# A helical minibinder against an SH3 domain

The starting design was a helical minibinder of 93 residues, and the modelling could not settle on how it sat against its target, an SH3 domain-containing protein from a bony vertebrate.

Target sequence: MTNLSSVEQIEAIAKFDYVGRSPRELSFKKGASLLLYHRASEDWWEGRHNGVDGLIPHQYIVVQDLSGTAHI

Starting binder: PSPYSKGEVRRLRAAMRRRGRELAREAIRRVRALGGKATVAEVNRIFSEAIDAFGDEFGDAESADSELNAAAQDVPHELMRLSSEHREAVRAQ

The predicted pose of the binder on its target:
């Protein structure tokens, strides 16, 4: 759990393998845990996987709802 | 190690590519049926359903075998590219 200065944590699970096609894109395997920072576009999130920041394709993930998280 | 024989890999790879073409053609047909009523959201939904259908049908095989993984990566990438092209066309109208 991040400290109280953070807003809602957005987690996702990869539903397919993805191999990045540019240096900014993350690569991951089906079932990987991903952290999402924000939606960058219709097709992309900014996020993190295995300590590396980059772009994550929206269609390859299932966003996990963290109900009960305070969000002002 | 892969649970698939060489014959199974060849047949599955061909099936993946054939199914990808079928899904693309169907998605395009659905977008065209919307005509002037097409929206960015509806185009996105149509292609998202195609991508999900492919992943549901082949995702386990793709994850279990490296040759199938390599062959399959192009299918959802192409569907996402087509989705983007059709969404841009809607925006230009």
């Amino acid at each position: 759990m991040t400290n109280l200065s953070s807003v809602e944590q957005i987690e996702a699970i990869a539903k397919f393998d993805y191999v990045g096609r540019s240096p900014r894109e993350l690569s991951f395997k089906k079932g990987a845990s991903l952290l999402l920072y924000h939606r960058a576009s219709e097709d992309w999130w900014e996020g993190r996987h295995n300590g590396v920041d980059g772009l994550i394709p929206h269609q390859y993930i299932v966003v996990q709802d963290l109900s009960g998280t305070a969000h002002i | 190690p892969s649970p698939y024989s060489k014959g199974e890999v060849r047949r599955l790879r061909a099936a993946m590519r054939r199914r990808g073409r079928e899904l693309a053609r169907e998605a395009i047909r659905r977008v065209r049926a919307l005509g002037g009523k097409a929206t960015v959201a509806e185009v996105n939904r149509i292609f998202s359903e195609a991508i999900d259908a492919f992943g549901d049908e082949f995702g386990d095989a793709e994850s279990a075998d490296s040759e199938l993984n390599a062959a399959a990566q192009d299918v959802p990438h192409e569907l996402m590219r087509l989705s983007s092209e059709h969404r841009e066309a809607v925006r230009a109208q």

All structures and binding outcomes here were computed, not measured. Each variant was made from the best design so far, the incumbent, and compared with it. Mutations were always in the binder.

## Binder helices 2 and 3

The first variant changed glutamate 62 to aspartate in helix 2, along with glutamine 73 to valine, methionine 80 to isoleucine and arginine 87 to methionine in helix 3. With the starting design unplaced, none of its residues had known partners. The takeaway for this set was that predicted binding deteriorated. There were no reliable contacts to explain why.

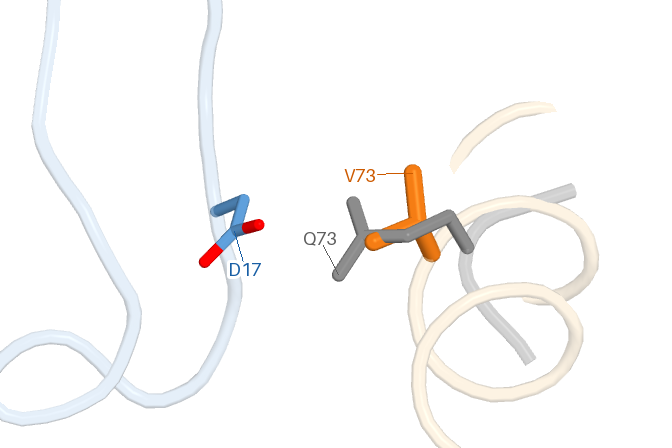
Glutamine 73 to valine near target Asp17, with the old binder laid onto the new pose, the old side chain gray, the new one orange and the target's residue blue. In every panel, a dashed line is a polar contact in that particular model; only those that persist from model to model count as bonds in the text.

The next variant changed histidine 77 to aspartate, in helix 3. Here the mutation lowered predicted binding. The binder remained unplaced, but the result suggested that a short, negatively charged side chain suited this position less than a ring did.

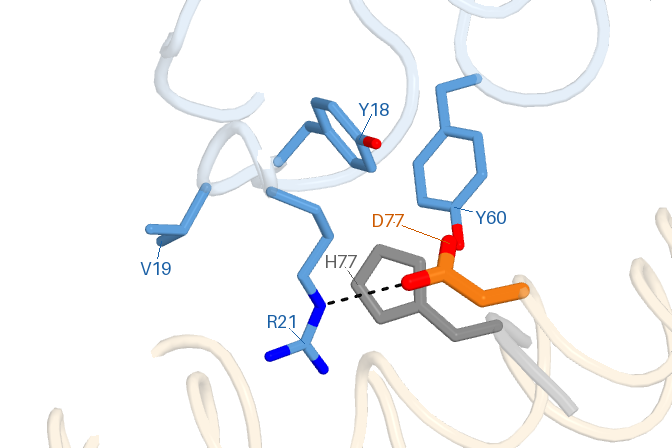
Histidine 77 to aspartate, with target Tyr18, Val19, Arg21 and Tyr60.

Helix 2 then took four mutations: valine 40 to leucine, serine 48 to histidine, aspartate 52 to glutamate and aspartate 60 to valine. Judged against the incumbent, they conferred diminished binding in the prediction. No dependable pose emerged, and the loss could not be assigned to any one of them.

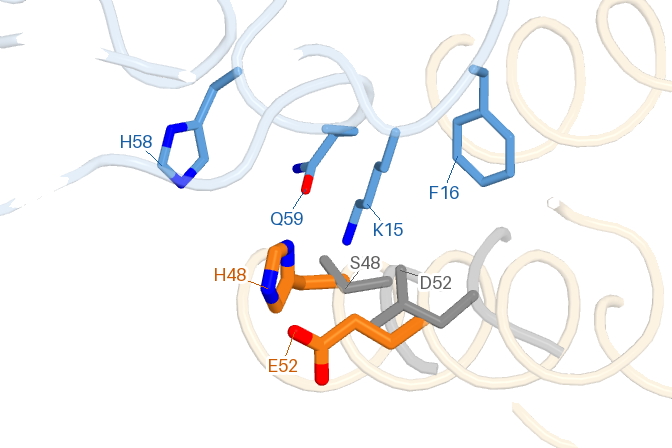
Serine 48 to histidine and aspartate 52 to glutamate, with target Lys15, Phe16, His58 and Gln59.

Glutamine 73 to valine was next tried alone. The takeaway was that computed binding deteriorated. Valine is shorter than glutamine and its side chain cannot form hydrogen bonds, so reach or polarity may have mattered, although there was no firm pose to confirm this.

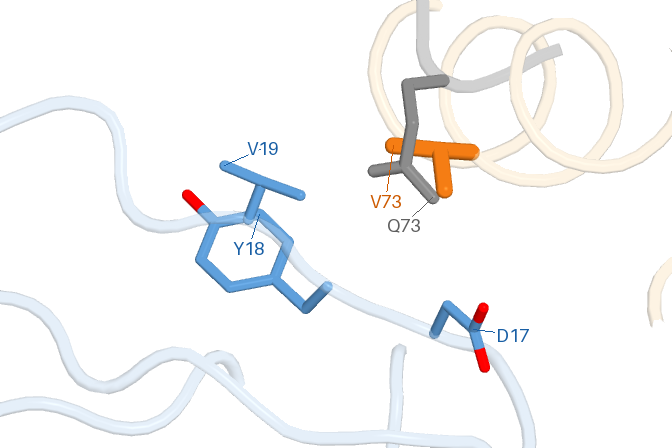
Glutamine 73 to valine, with target Asp17, Tyr18 and Val19.

Another variant combined valine 40 to threonine, aspartate 56 to leucine and aspartate 60 to tyrosine in helix 2 with glutamine 73 to isoleucine in helix 3. Here the combination lowered expected binding. Isoleucine is branched and nonpolar like valine and may have shared its drawback, but the other mutations could also have been responsible.

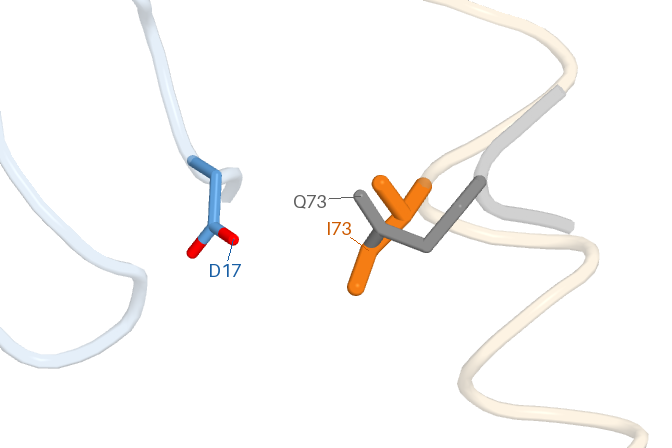
Glutamine 73 to isoleucine near target Asp17, with the old binder laid onto the new pose.

Methionine 80 to alanine trimmed a long side chain on helix 3 to a methyl group. Against the incumbent, it conferred weaker predicted binding. The placement stayed uncertain, and a loss of nonpolar surface for packing was one plausible reason.

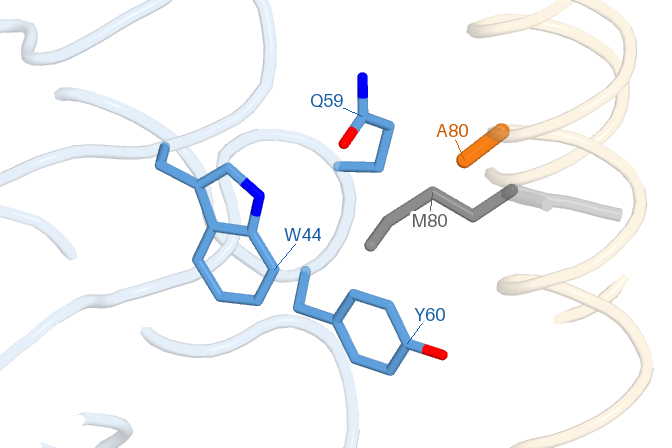
Methionine 80 to alanine, with target Trp44, Gln59 and Tyr60.

Next came aspartate 52 to tryptophan, aspartate 56 to methionine and serine 63 to glutamine in helix 2, with arginine 87 to histidine in helix 3. The takeaway for this group was that modelled binding deteriorated, leaving the starting design as the incumbent. Several charges had gone at once, but no contacts were available to show which, if any, mattered.

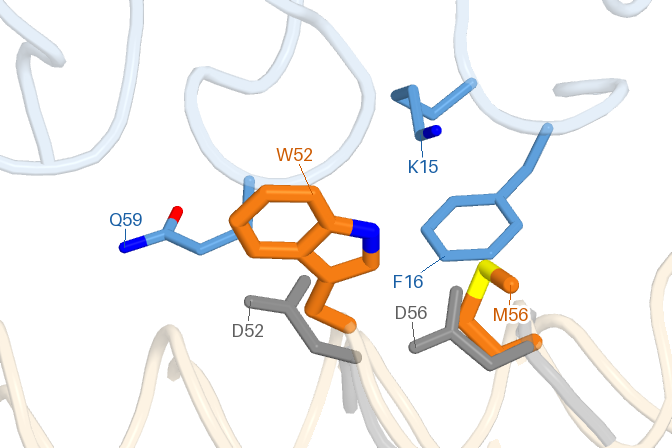
Aspartate 52 to tryptophan and aspartate 56 to methionine, with target Lys15, Phe16 and Gln59.

## In and around the middle of helix 3

Histidine 77 to phenylalanine exchanged a polar ring, with no established partners, for a larger nonpolar one. Here the mutation raised predicted binding greatly, and the variant became the incumbent.

The binder now had a well-defined pose. Its Phe77 lay against target Tyr18, Arg21 and Tyr60, and its backbone at that position formed a hydrogen bond with target Tyr60. A phenyl ring packs well against tyrosine rings and along an arginine side chain, and it is easier to remove from water than histidine or aspartate. That probably explained why it anchored the helix where those two had not.

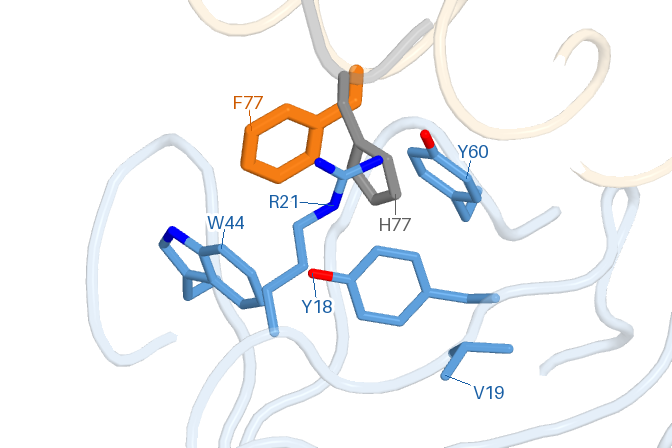
Histidine 77 to phenylalanine, with target Tyr18, Val19, Arg21, Trp44 and Tyr60.

The following variant changed glutamate 62 to tryptophan in helix 2, and asparagine 69 to aspartate, phenylalanine 77 to serine and serine 84 to glycine in helix 3. Besides the contacts of Phe77, the binder's Glu62 had formed a salt bridge with target Lys30, its Asn69 had packed against and hydrogen-bonded to target Asp17, and its Ser84 had grazed target Asp43. Judged against the incumbent, the set conferred greatly diminished predicted binding.

The defined pose disappeared. Removal of the phenyl ring was a likely contributor, though it was not isolated: the variant also gave up a salt bridge, put a negative charge beside target Asp17 and introduced glycine, which tends to loosen helices.

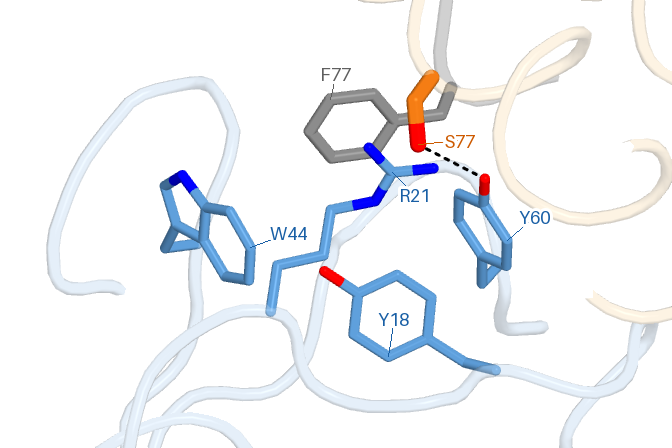
Phenylalanine 77 to serine, with target Tyr18, Arg21, Trp44 and Tyr60.

Glutamine 73 to lysine was then made alone. The glutamine had rested against target Asp17 and Tyr18 and hydrogen-bonded to the backbone of target Val19, while its own backbone bonded to target Tyr60. The takeaway for lysine was that predicted binding deteriorated sharply.

The variant could not be placed reliably. Glutamine's neutral amide can both donate and accept hydrogen bonds, whereas lysine only donates and carries a charge that is costly to bury. Together with the earlier valine result, this suggested that the site favored an amide long enough to reach the target's backbone.

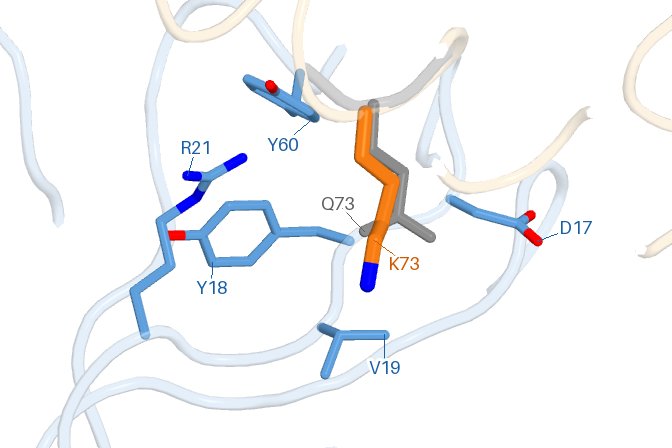
Glutamine 73 to lysine, with the variant laid onto the earlier pose beside target Asp17, Tyr18, Val19, Arg21 and Tyr60.

Proline 76 to methionine altered a helix 3 residue that had sat against target Phe16 and Tyr60. Here the mutation raised computed binding by a large margin and was carried into a new incumbent.

Binder Met76 touched the same aromatic residues. Elsewhere, binder Ser63 gained a hydrogen bond to target Asp17, binder Asn69 lost its bond and packing there, and binder Ile51 left target Phe16. Since the partners at position 76 were unchanged, the contacts alone did not explain the size of the gain. Flexible methionine may have fitted the rings more closely, and removing proline may have made the helix more regular.

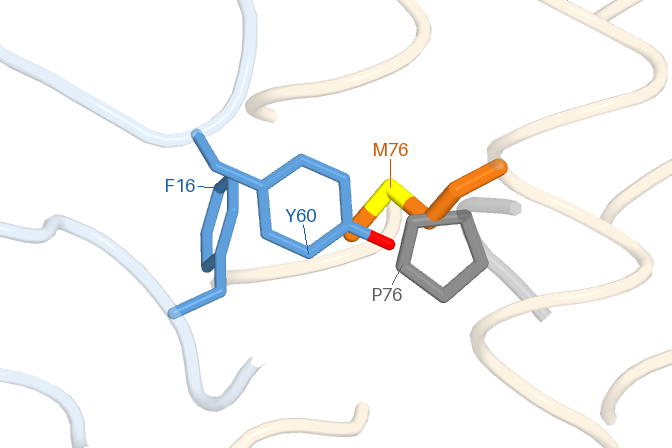
Proline 76 to methionine, with target Phe16 and Tyr60.

The next variant joined asparagine 44 to isoleucine and aspartate 52 to phenylalanine in helix 2 with glutamine 73 to valine and methionine 80 to histidine in helix 3. Binder Asn44 had hydrogen-bonded to target Gln59, against which binder Met80 also packed. Binder Asp52 had formed a salt bridge with target Lys15, and binder Gln73 had contacted target Tyr18 and Val19, bonding to the latter's backbone. Against the incumbent, these mutations conferred far weaker modelled binding.

No trustworthy pose remained. The new nonpolar side chains could not have replaced those polar interactions, and valine at position 73 had already been unfavorable alone, but each mutation's share was unknown.

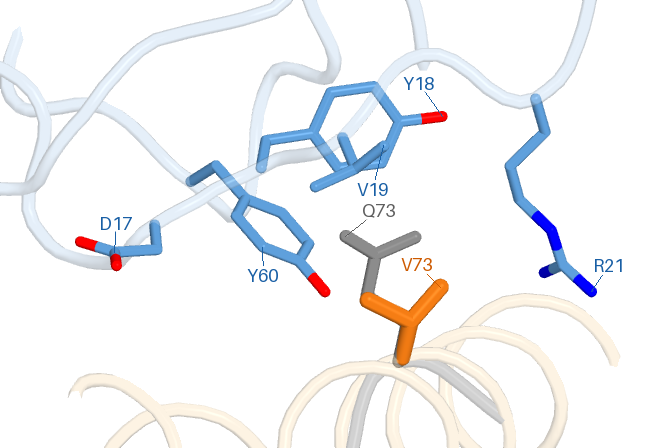
Glutamine 73 to valine, with the variant laid onto the earlier pose beside target Asp17, Tyr18, Val19, Arg21 and Tyr60.

## The flanks of the interface and their neighbors

Leucine 68 to valine shortened a helix 3 residue that had no lasting contact with the target. The takeaway was that predicted binding held about steady, and the incumbent stayed. Valine found no regular partner either, which probably explained the indifference.

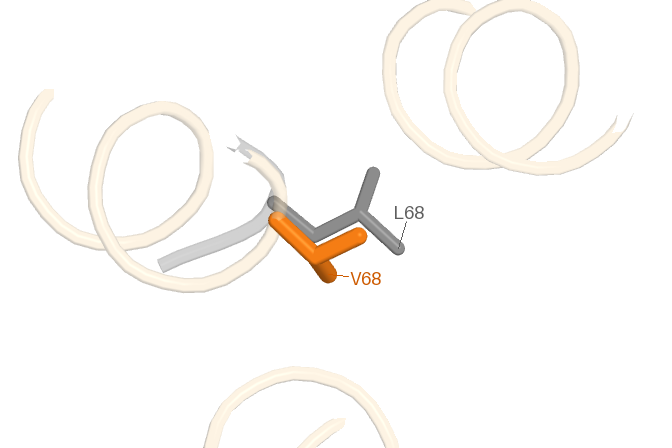
Leucine 68 to valine, with no target residue near enough to draw.

Four mutations followed: glycine 36 to proline in a loop, phenylalanine 54 to leucine in helix 2, and asparagine 69 to leucine and serine 83 to glutamine in helix 3. Binder Asn69 had only brushed target Asp17 and Val19, and the others had no consistent contacts. Here the combination raised predicted binding, and all four passed into the new incumbent.

Binder Leu69 packed against target Asp17, and binder Gln83 hydrogen-bonded to target Gln59, while binder Gln73 stopped packing against target Val19. Glutamine plausibly spanned a gap that serine could not, and leucine may have offered a fuller packing surface. The binder's Pro36 and Leu54 did not engage the target but could have influenced the fold, so no single mutation could be credited.

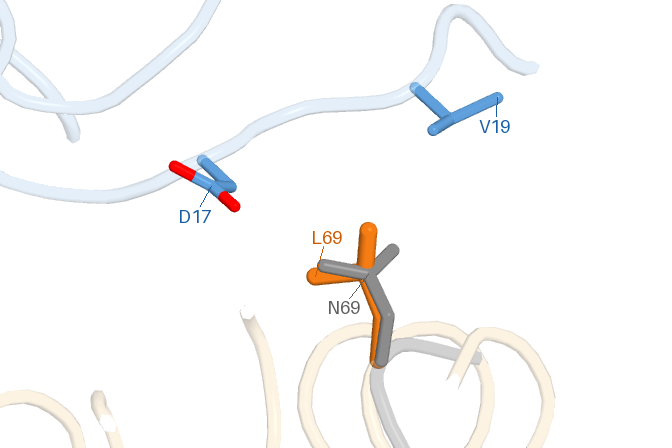
Asparagine 69 to leucine, with target Asp17 and Val19.

Glutamate 49 to serine removed a charge from a helix 2 position with no persistent target partner. Judged against the incumbent, it conferred essentially no change in expected binding and was not kept. Serine was similarly uninvolved, suggesting that this charge contributed little.

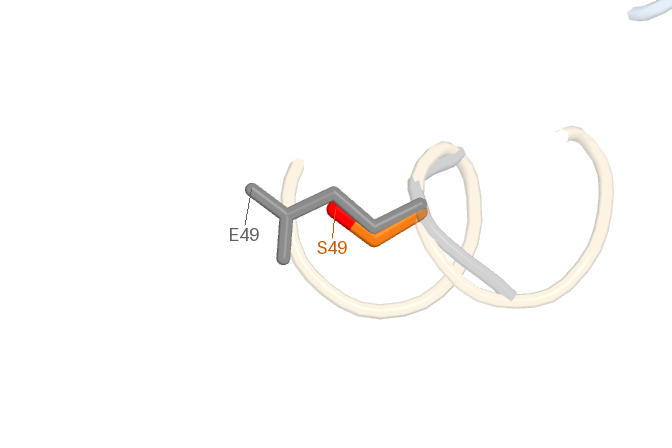
Glutamate 49 to serine, with no target residue within drawing distance.

Serine 48 to glycine, also in helix 2, removed a side chain that had lightly touched target Lys15. The takeaway was that computed binding held roughly steady, so serine stayed. Glycine kept no stable contact, implying that the original touch had been worth little.

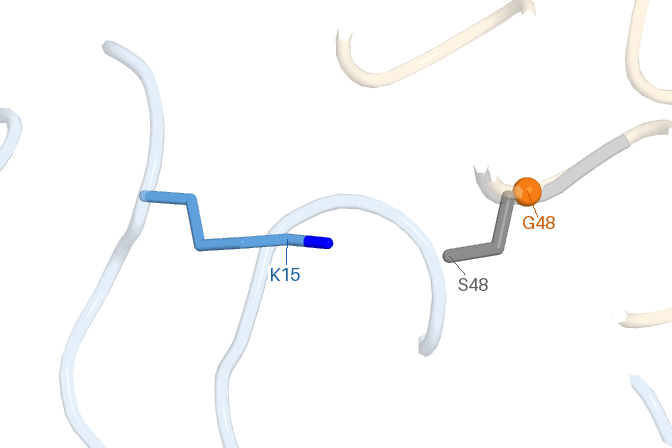
Serine 48 to glycine, with target Lys15.

Helix 3 then received leucine 69 to valine, methionine 76 to phenylalanine, methionine 80 to aspartate and arginine 87 to lysine. Binder Leu69 had leaned on target Asp17, binder Met76 on target Phe16 and Tyr60, and binder Met80 on target Gln59. Binder Arg87 had packed against target Glu42 and formed salt bridges with it and target Asp43. Here the set lowered predicted binding severely.

The binder lost its settled position. Rigid phenylalanine may have crowded a space that methionine could adapt to, and aspartate put a charge where there had been nonpolar packing. Lysine kept the positive charge but lacked arginine's broad head for bridging neighboring acids. These possibilities could not be separated.

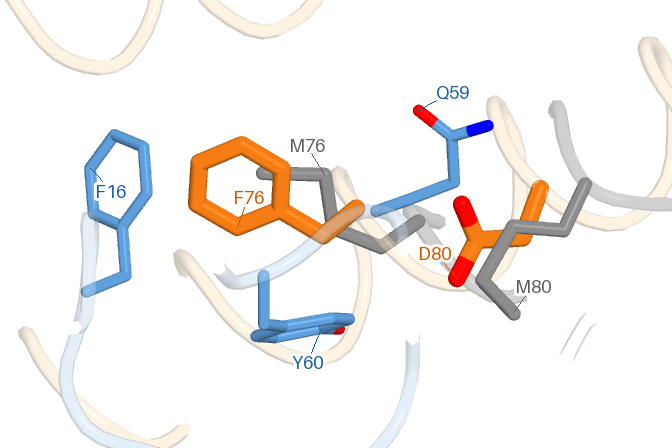
Methionine 76 to phenylalanine and methionine 80 to aspartate, with target Phe16, Gln59 and Tyr60.

Serine 48 to aspartate placed an acid at the helix 2 position that had skimmed target Lys15. Against the incumbent, it conferred about the same predicted binding and was not adopted. The aspartate made only glancing contact with target Gln59 and no salt bridge with target Lys15, consistent with a tolerant position at the rim.

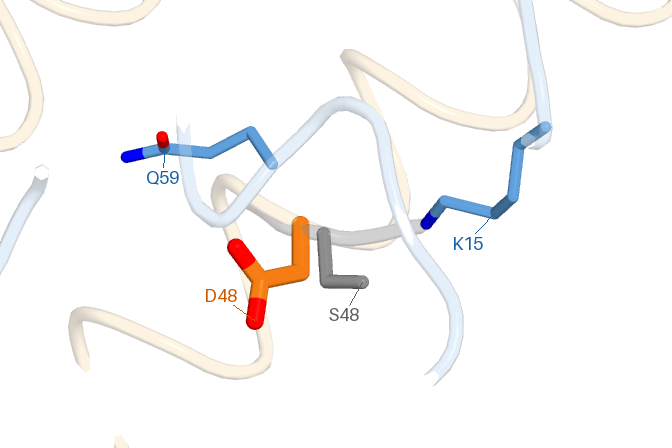
Serine 48 to aspartate, with target Lys15 and Gln59.

## The whole interface

The best design overall carried histidine 77 to phenylalanine and proline 76 to methionine, plus the jointly introduced glycine 36 to proline, phenylalanine 54 to leucine, asparagine 69 to leucine and serine 83 to glutamine. Its interface was confidently modelled, and its predicted binding was far better than that of the start.

Final binder: PSPYSKGEVRRLRAAMRRRGRELAREAIRRVRALGPKATVAEVNRIFSEAIDALGDEFGDAESADSELLAAAQDVMFELMRLQSEHREAVRAQ

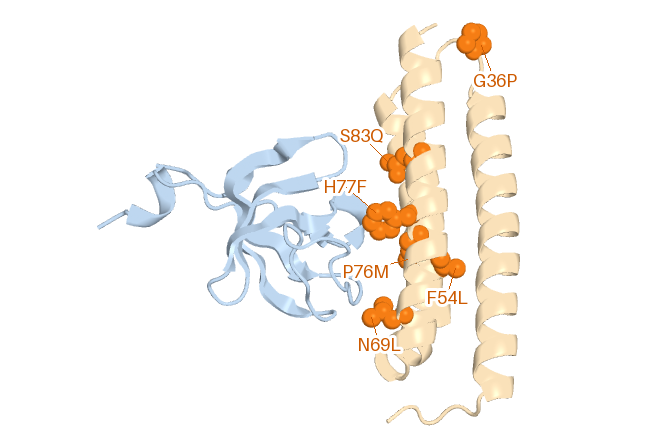
The whole final complex, with the target pale blue, the binder pale orange and the side chains that differ from the start as orange spheres.

The predictions favored a helix laid across the target's aromatic surface, with three binder positions best supported by single mutations. Position 77 called for a nonpolar ring, which in the final complex met target Tyr18, Arg21 and Trp44. Position 76 suited a flexible methionine against target Phe16 and Tyr60. Position 73 favored glutamine, lying against target Tyr18 and hydrogen-bonding to the backbone of target Val19.

Around that core, the favored design matched charges, pairing binder Asp52 with target Lys15, binder Asp74 with target Arg21, binder Arg87 with target Glu42 and Asp43, and binder Arg91 with target Glu42. Target Gln59 received packing from binder Ile51 and Met80 and a hydrogen bond from binder Gln83, while target Asp17 met binder Ser63 and Leu69. Of these supporting positions, only 80 was tested alone. Binder positions 48, 49 and 68 tolerated the single mutations tried without gaining from them.

The predictions argued against small or polar residues at binder position 77, branched or positively charged ones at 73, proline at 76 and a trimmed side chain at 80. They favored close nonpolar packing on the target's rings, an amide reaching its backbone, and complementary charges at the edges.